The starting design is an 85-residue helical minibinder that rests its second and third helices against a DUF306 domain-containing protein, covering a patch of β-strands and the neighbouring loops. The structures and all effects on binding described here come from computation, not measurement.

Target sequence: MKPSLALFASAALILGGCASQETTLETEQAYQVDWVGAQPTMDYSHISLTFDGQGRAFGNGGCNHWFASYTLQDDLLQFGAIGSTRRLCAAEIMEQERRFLALLQSVQHWDISPSDELRLWPAEGKPLRLVPEHD

Starting binder sequence: PPLPPAEQERVARIMVRFRARMDELIAREEEAMRAAGGGDSEADQNELDDRIFAKGMALYRQFADANGPPAAEALLPLFGEILNQ

Predicted starting complex, target first:
């Protein structure tokens, strides 16, 4: 007769609760900008934004590096004066960059879309729409 | 409103130090480009600018974090001036 080793399996109670975790604005996360208001970004361009979590934001506008201070409280978001480098690129890239930086300067709040995009809203008009960059 | 005189002096000293550190950083990146045999093409200048921006932004953030909001506010436009000189 073999002695049966009784394993006491402790059943861990997994409490079922609201398991949904709200997506939010992330710091130290590079975002790509997929839409500048009503227009998608051109496929051969790259517009980016990173929040450092300490009131500084920076990225690329398609041609130039840009940087600004920001304030963030709940859904309220405002950028300070935007600085940039002065590199020259193709005219259509420079025009997209100009529209991006103008819209960025006018941002007043943020939310997360039903499709988990970060949206940065001006007082009126369509937002910047951003997704996390993946490498 | 303008900062108190003592705070203005503190911020001015921090700006001098930041500029010196940025000048040193730029000189190192320019020398590294030259030592690698580059620096003459538009692509080389764009690469140099990209490296200076990345390292300069990291340096700005270090100074802003160490020295508080009045210094951070003064250093940001100075950083822009240095990048575009």

On helix 2, the binder's Phe53 and Met57 lie against a target surface formed by Phe58, His65 and Phe67. From helix 3, Leu76, Phe79 and Leu83 also meet target Phe67. To one side, binder Asn46, Asp50 and Asn84 engage the target loop running from Ser84 to Arg87. To the other, binder Arg61 pairs with target Glu28 and Asp52, while binder Tyr60 and Asp65 contact target Arg56. Each variant is compared with its parent, the best design up to that point.

F53L is predicted to weaken binding severely. In the parent, this helix 2 phenylalanine rests on target His65 and Phe67; with leucine, the binder cannot be placed reliably. Leucine is still hydrophobic, so the loss probably reflects the missing breadth and flat face of the ring.

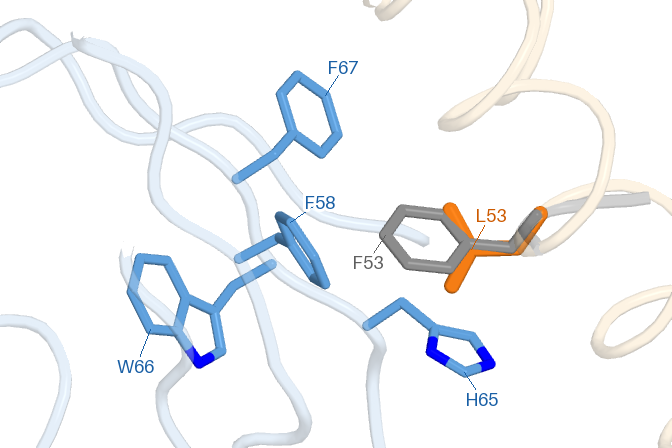
F53L, with the variant laid onto the parent's pose, showing the old side chain in gray, the new one in orange and target Phe58, His65, Trp66 and Phe67 in blue. These views use one predicted model apiece and draw its polar contacts as dashes; the text goes by what most predictions agree on, which may be fewer bonds.

R17E, on helix 1, is predicted to strengthen binding and becomes the parent. Neither arginine nor glutamate makes a consistent contact with the target here. The charge reversal might alter the binder's overall electrostatics, but the interface offers no direct explanation.

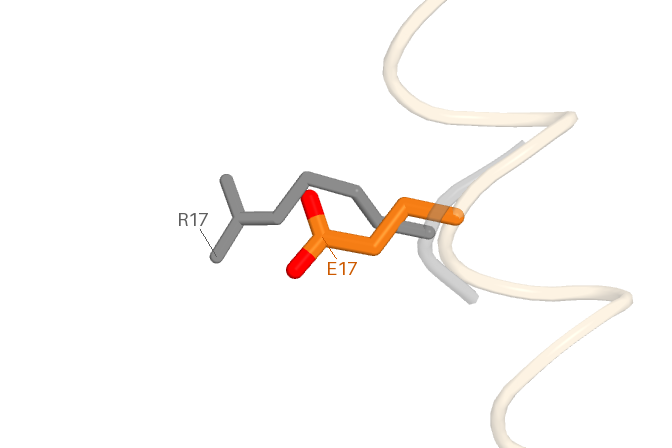
R17E, with no target residue close enough to be drawn.

E30R leaves predicted binding essentially unchanged and is not kept. This is the opposite charge reversal on the same helix, and again neither side chain engages the target.

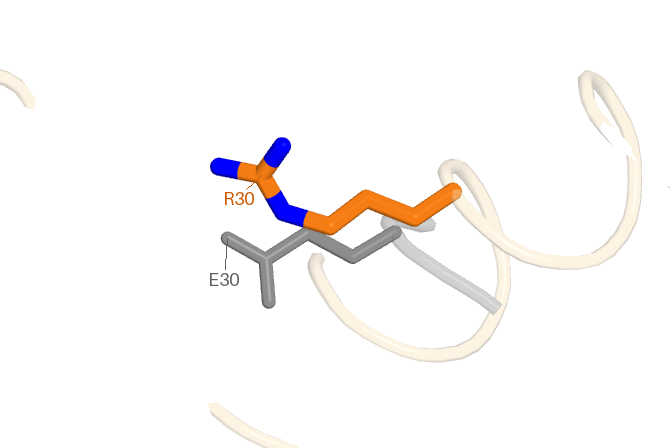
E30R, with no target residue near enough to appear.

With R61Q, binding is predicted to weaken, so the parent stays. Arg61 on helix 2 forms salt bridges with target Glu28 and Asp52, whereas glutamine only grazes Asp52, Arg56 and Phe58. The substitution removes a positive charge close to target Arg56, but any relief from repulsion seems outweighed by losing the acidic partners.

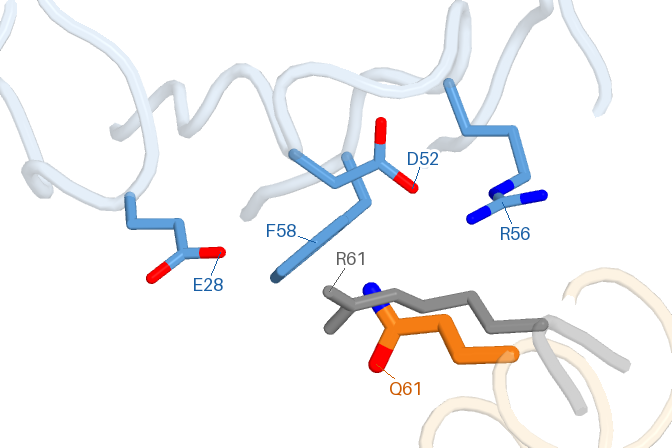
R61Q beside target Glu28, Asp52, Arg56 and Phe58.

N84F is predicted to weaken binding drastically. Near the end of helix 3, Asn84 hydrogen-bonds to the backbone of target Ser84 and Arg86, and the variant has no dependable bound arrangement. A phenyl ring cannot replace those bonds, and its bulk may also be hard to fit against the loop.

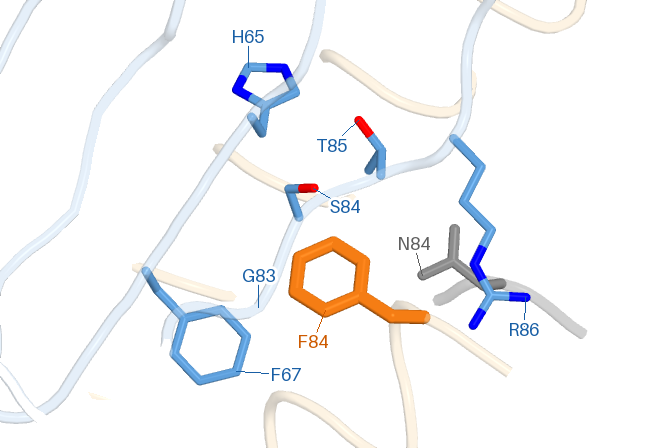
N84F with target His65, Phe67, Gly83, Ser84, Thr85 and Arg86.

I14V makes no appreciable difference to predicted binding and is set aside. Trimming this helix 1 side chain by a methyl group changes no direct contact. A salt bridge appears elsewhere, between binder Asp49 and target Arg87, without a net benefit.

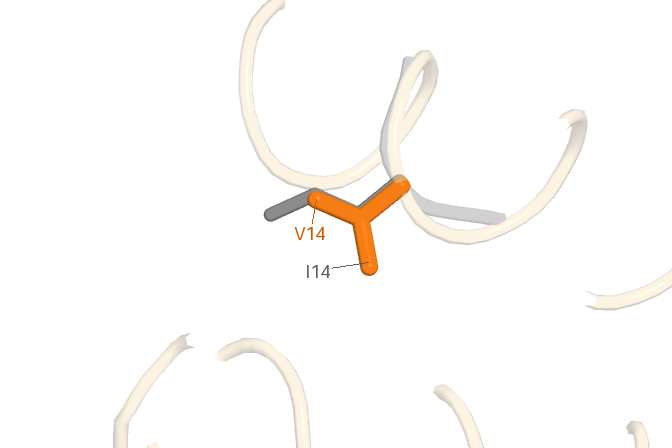
I14V, with no target residue within drawing distance.

The combination D23E/D49E/P70A is predicted to strengthen binding, and all three substitutions pass into the new parent. On helix 2, Asp49 only brushes target Arg87, while the longer glutamate forms a salt bridge with it and lies against Thr85. Positions 23 on helix 1 and 70 on helix 3 have no lasting target contact before or after. The extra reach of Glu49 is a plausible explanation, but its share cannot be separated from the others.

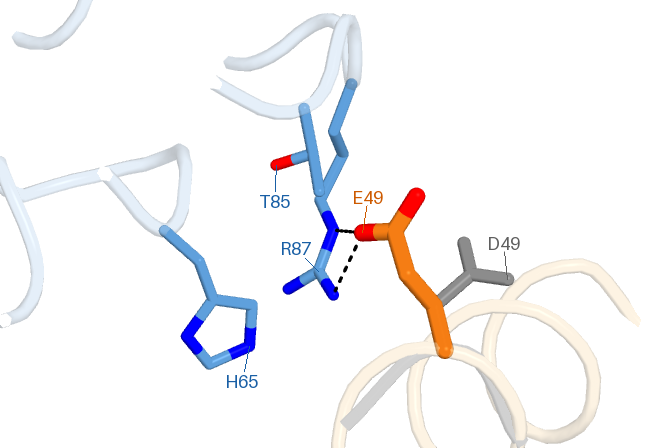
D49E beside target His65, Thr85 and Arg87.

Tested again on this parent, F53L is predicted to weaken binding sharply. The ring's packing on target His65 and Phe67 once more gives way to an uncertain placement of the binder. The intervening substitutions evidently do not compensate for it.

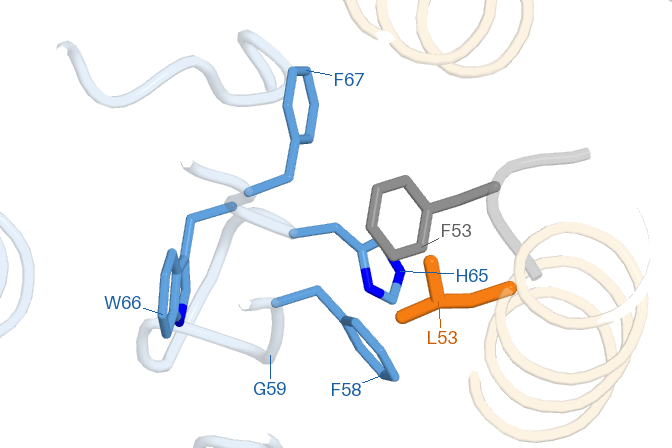
F53L with target Phe58, Gly59, His65, Trp66 and Phe67.

For R61V, the prediction is much weaker binding. The salt bridges to target Glu28 and Asp52 disappear, leaving valine in marginal contact with Arg56. Like glutamine, valine lacks the positive charge, and it is also short and unable to hydrogen-bond, which suits this polar patch poorly.

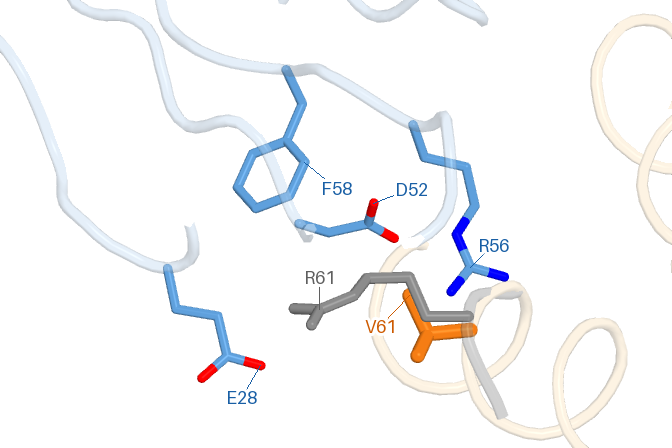
R61V beside target Glu28, Asp52, Arg56 and Phe58.

E49I/F53I/A64I, all on helix 2, is predicted to weaken binding greatly. In the parent, Glu49 pairs with target Arg87, Phe53 sits on His65 and Phe67, and Ala64 skims Arg56. The variant yields no trustworthy pose. Losing the ring could be enough, judging from F53L, but the lost charge and the added bulk at position 64 may contribute.

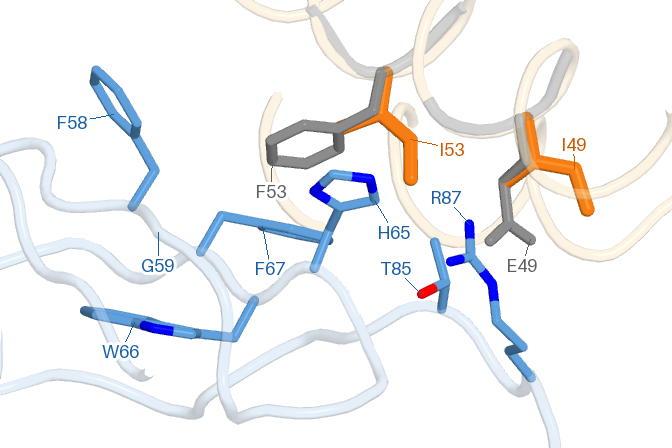
F53I and E49I, with the variant laid onto the parent's pose, beside target Phe58, Gly59, His65, Trp66, Phe67, Thr85 and Arg87.

F53H is also predicted to weaken binding by a wide margin. Histidine keeps a flat ring facing target His65 and Phe67, in principle, but the model settles on no convincing complex. Since imidazole is smaller and more polar than phenyl, the site appears to need size and hydrophobicity as well as flatness.

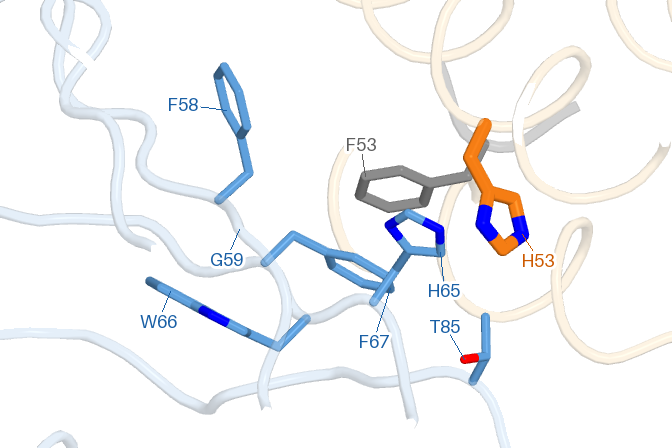
F53H with target Phe58, Gly59, His65, Trp66, Phe67 and Thr85.

A large predicted loss of binding follows from F53R. Arginine can stack on aromatic rings, yet in place of the phenylalanine on target His65 and Phe67 it leaves the binder's position unresolved. Burying a flexible, charged side chain on this surface is probably costly.

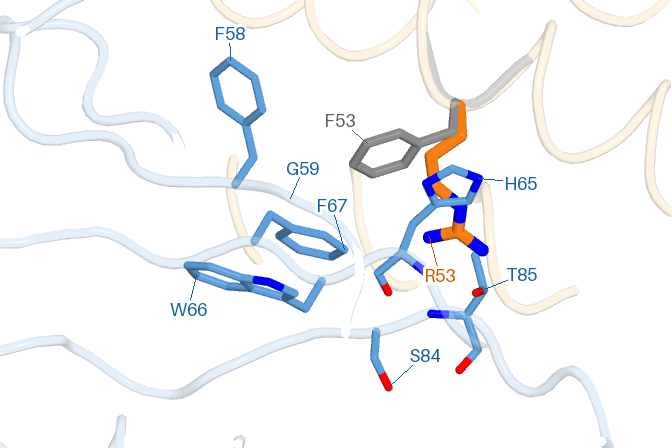
F53R, with the variant laid onto the parent's pose, beside target Phe58, Gly59, His65, Trp66, Phe67, Ser84 and Thr85.

A54P is predicted to strengthen binding and is carried forward. Neither residue contacts the target consistently, although binder Met57, a turn further along helix 2, now leans on target Arg56. Proline usually disrupts a helix because it lacks a backbone NH. A small distortion might seat this one better, but that is conjecture.

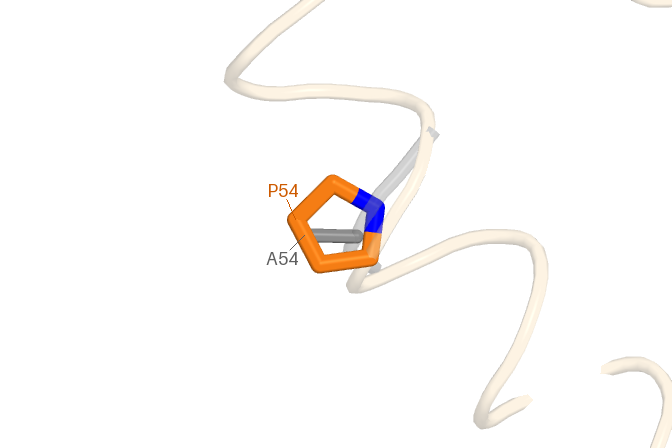
A54P, with no target residue close enough to be shown.

D50T/M57F/R61Q is predicted to weaken binding and is dropped. Asp50 hydrogen-bonds to target His65 and pairs with Arg87, while threonine hardly reaches either. Phe57 keeps methionine's contacts with target Arg56 and Phe58 and adds Phe67. Gln61 hydrogen-bonds to target Asp52 in place of arginine's salt bridges. The added packing apparently fails to offset the lost charge pairs, though the merit of Phe57 alone remains unknown.

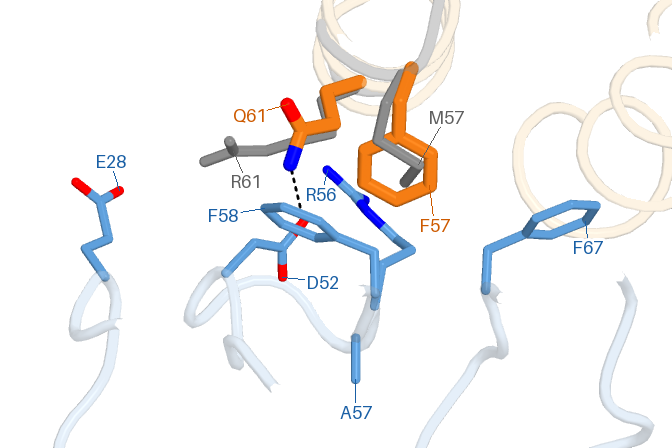
R61Q and M57F with target Glu28, Asp52, Arg56, Ala57, Phe58 and Phe67.

On helix 3, G80R is predicted to weaken binding. Glycine only just meets target Phe67, and arginine packs against it. However, binder Leu76 loses its hold on target Ala68 and Ser69, while binder Arg61 comes up against the like-charged target Arg56. The larger side chain may be pushing helix 3 off its seat.

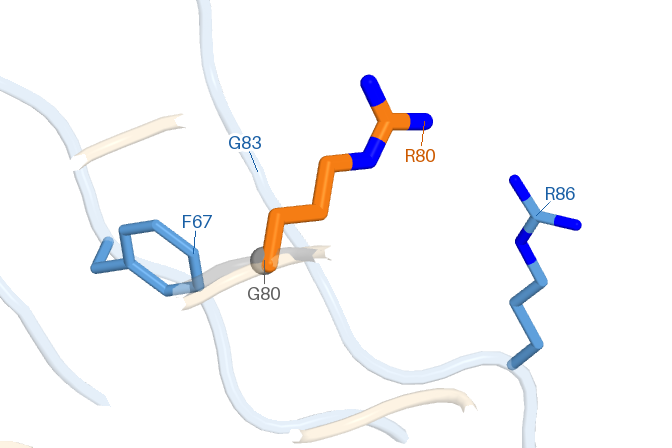
G80R beside target Phe67, Gly83 and Arg86.

Binding is predicted to weaken substantially with L83Y. In this parent, Leu83 on helix 3 makes only glancing contact with target Phe67, and tyrosine lies on Thr85 instead. Binder Asn84 loses its hydrogen bond to the backbone of target Ser84, and binder Met57 leaves target Arg56. The bulkier ring seems to disturb its neighbours more than its own contact repays.

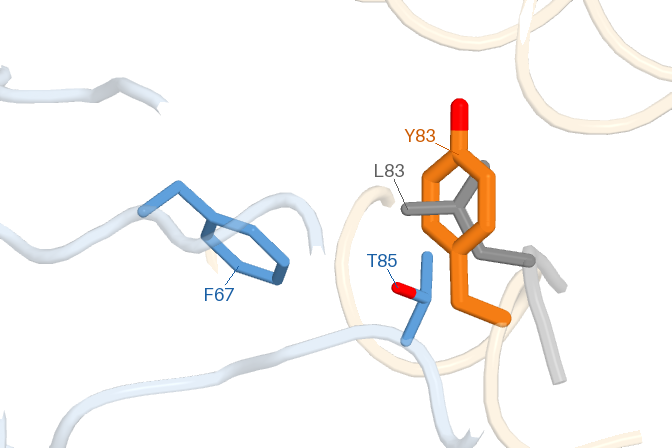
L83Y with target Phe67 and Thr85.

E49Q/F53E/R61N is predicted to weaken binding heavily. Gln49 trades the salt bridge to target Arg87 for a hydrogen bond to the Arg86 backbone. Glu53 takes up Arg87 but abandons the packing on target Phe58 and Phe67, and Asn61 loses the pairing with target Glu28 and Asp52. The whole binder shifts, gaining contacts with target Leu88 while its Asn46 and Asp50 lose hydrogen bonds to target Arg87 and His65, respectively. No single substitution can be blamed, but the result fits the earlier losses at positions 53 and 61.

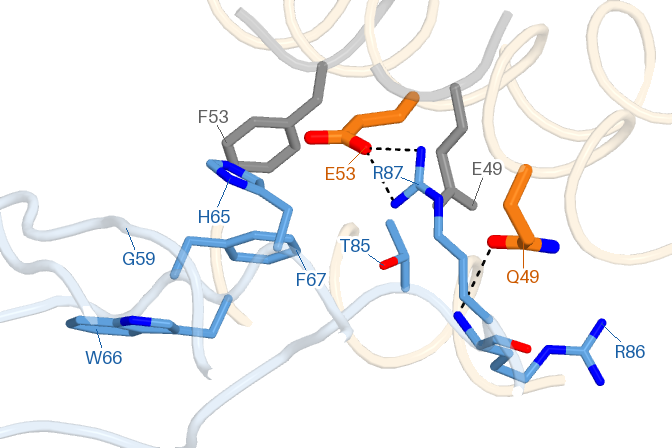
F53E and E49Q with target Gly59, His65, Trp66, Phe67, Thr85, Arg86 and Arg87.

Y60Q is predicted to weaken binding, and the parent is retained. Tyr60 on helix 2 lies against target Arg56, which glutamine scarcely reaches. A cation–π interaction may be what is lost. New contacts from binder Met57 to target Phe67 and from binder Arg61 to target Gln54 do not make up the difference.

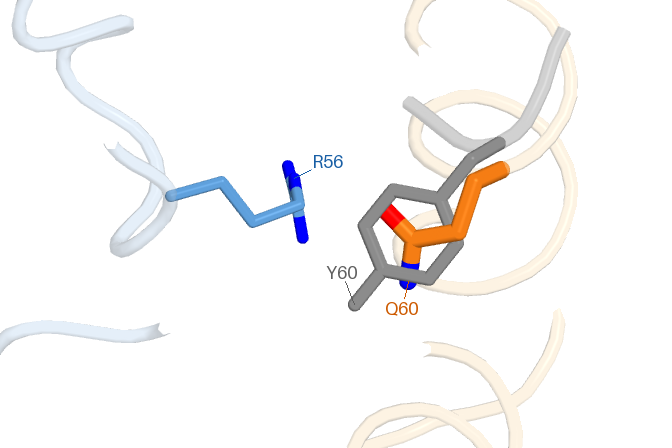
Y60Q beside target Arg56.

The best design overall carries R17E/D23E/D49E/A54P/P70A. It is predicted to bind far more strongly than the starting design, with a confidently modelled interface. Of its substituted residues, only Glu49 makes steady contact with the target, so the contacts explain just part of the gain.

Final binder sequence: PPLPPAEQERVARIMVEFRARMEELIAREEEAMRAAGGGDSEADQNELEDRIFPKGMALYRQFADANGPAAAEALLPLFGEILNQ

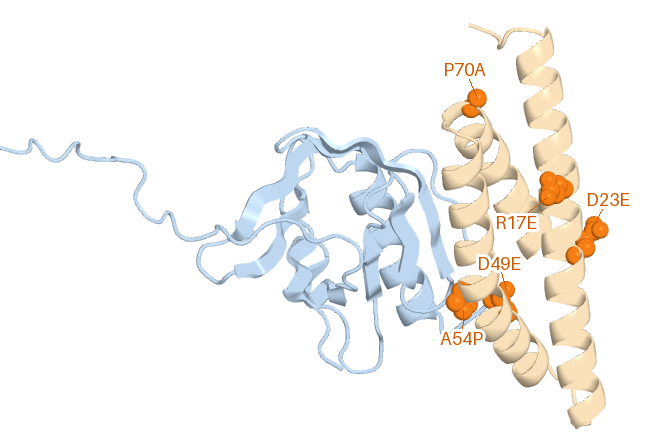
The whole final complex, with the target in pale blue, the binder in pale orange and the side chains that differ from the start as orange spheres.

For this target, the predictions favor a large hydrophobic ring at binder position 53, set against target Phe58, His65 and Phe67. Every variant that replaces this phenylalanine, whether with an aliphatic, polar or charged residue, is predicted to bind far more weakly. Binder Met57, Leu76 and Phe79 extend the nonpolar contact around it.

At the edges, the predictions favor complementary polar chemistry. On one side, binder Arg61 supplies a long, positive side chain for target Glu28 and Asp52, while binder Tyr60 and Asp65 offer a ring and an acid to target Arg56. On the other, binder Glu49 and Asp50 pair with target Arg87, although both positions were varied only in combinations. Binder Asn46 and Asn84 provide small amides that hydrogen-bond to the same loop.

The changes to avoid, on these predictions, are removing the rings at binder positions 53 and 60, neutralizing position 61, and adding bulk at positions 80, 83 or 84, where helix 3 appears to have little room to spare.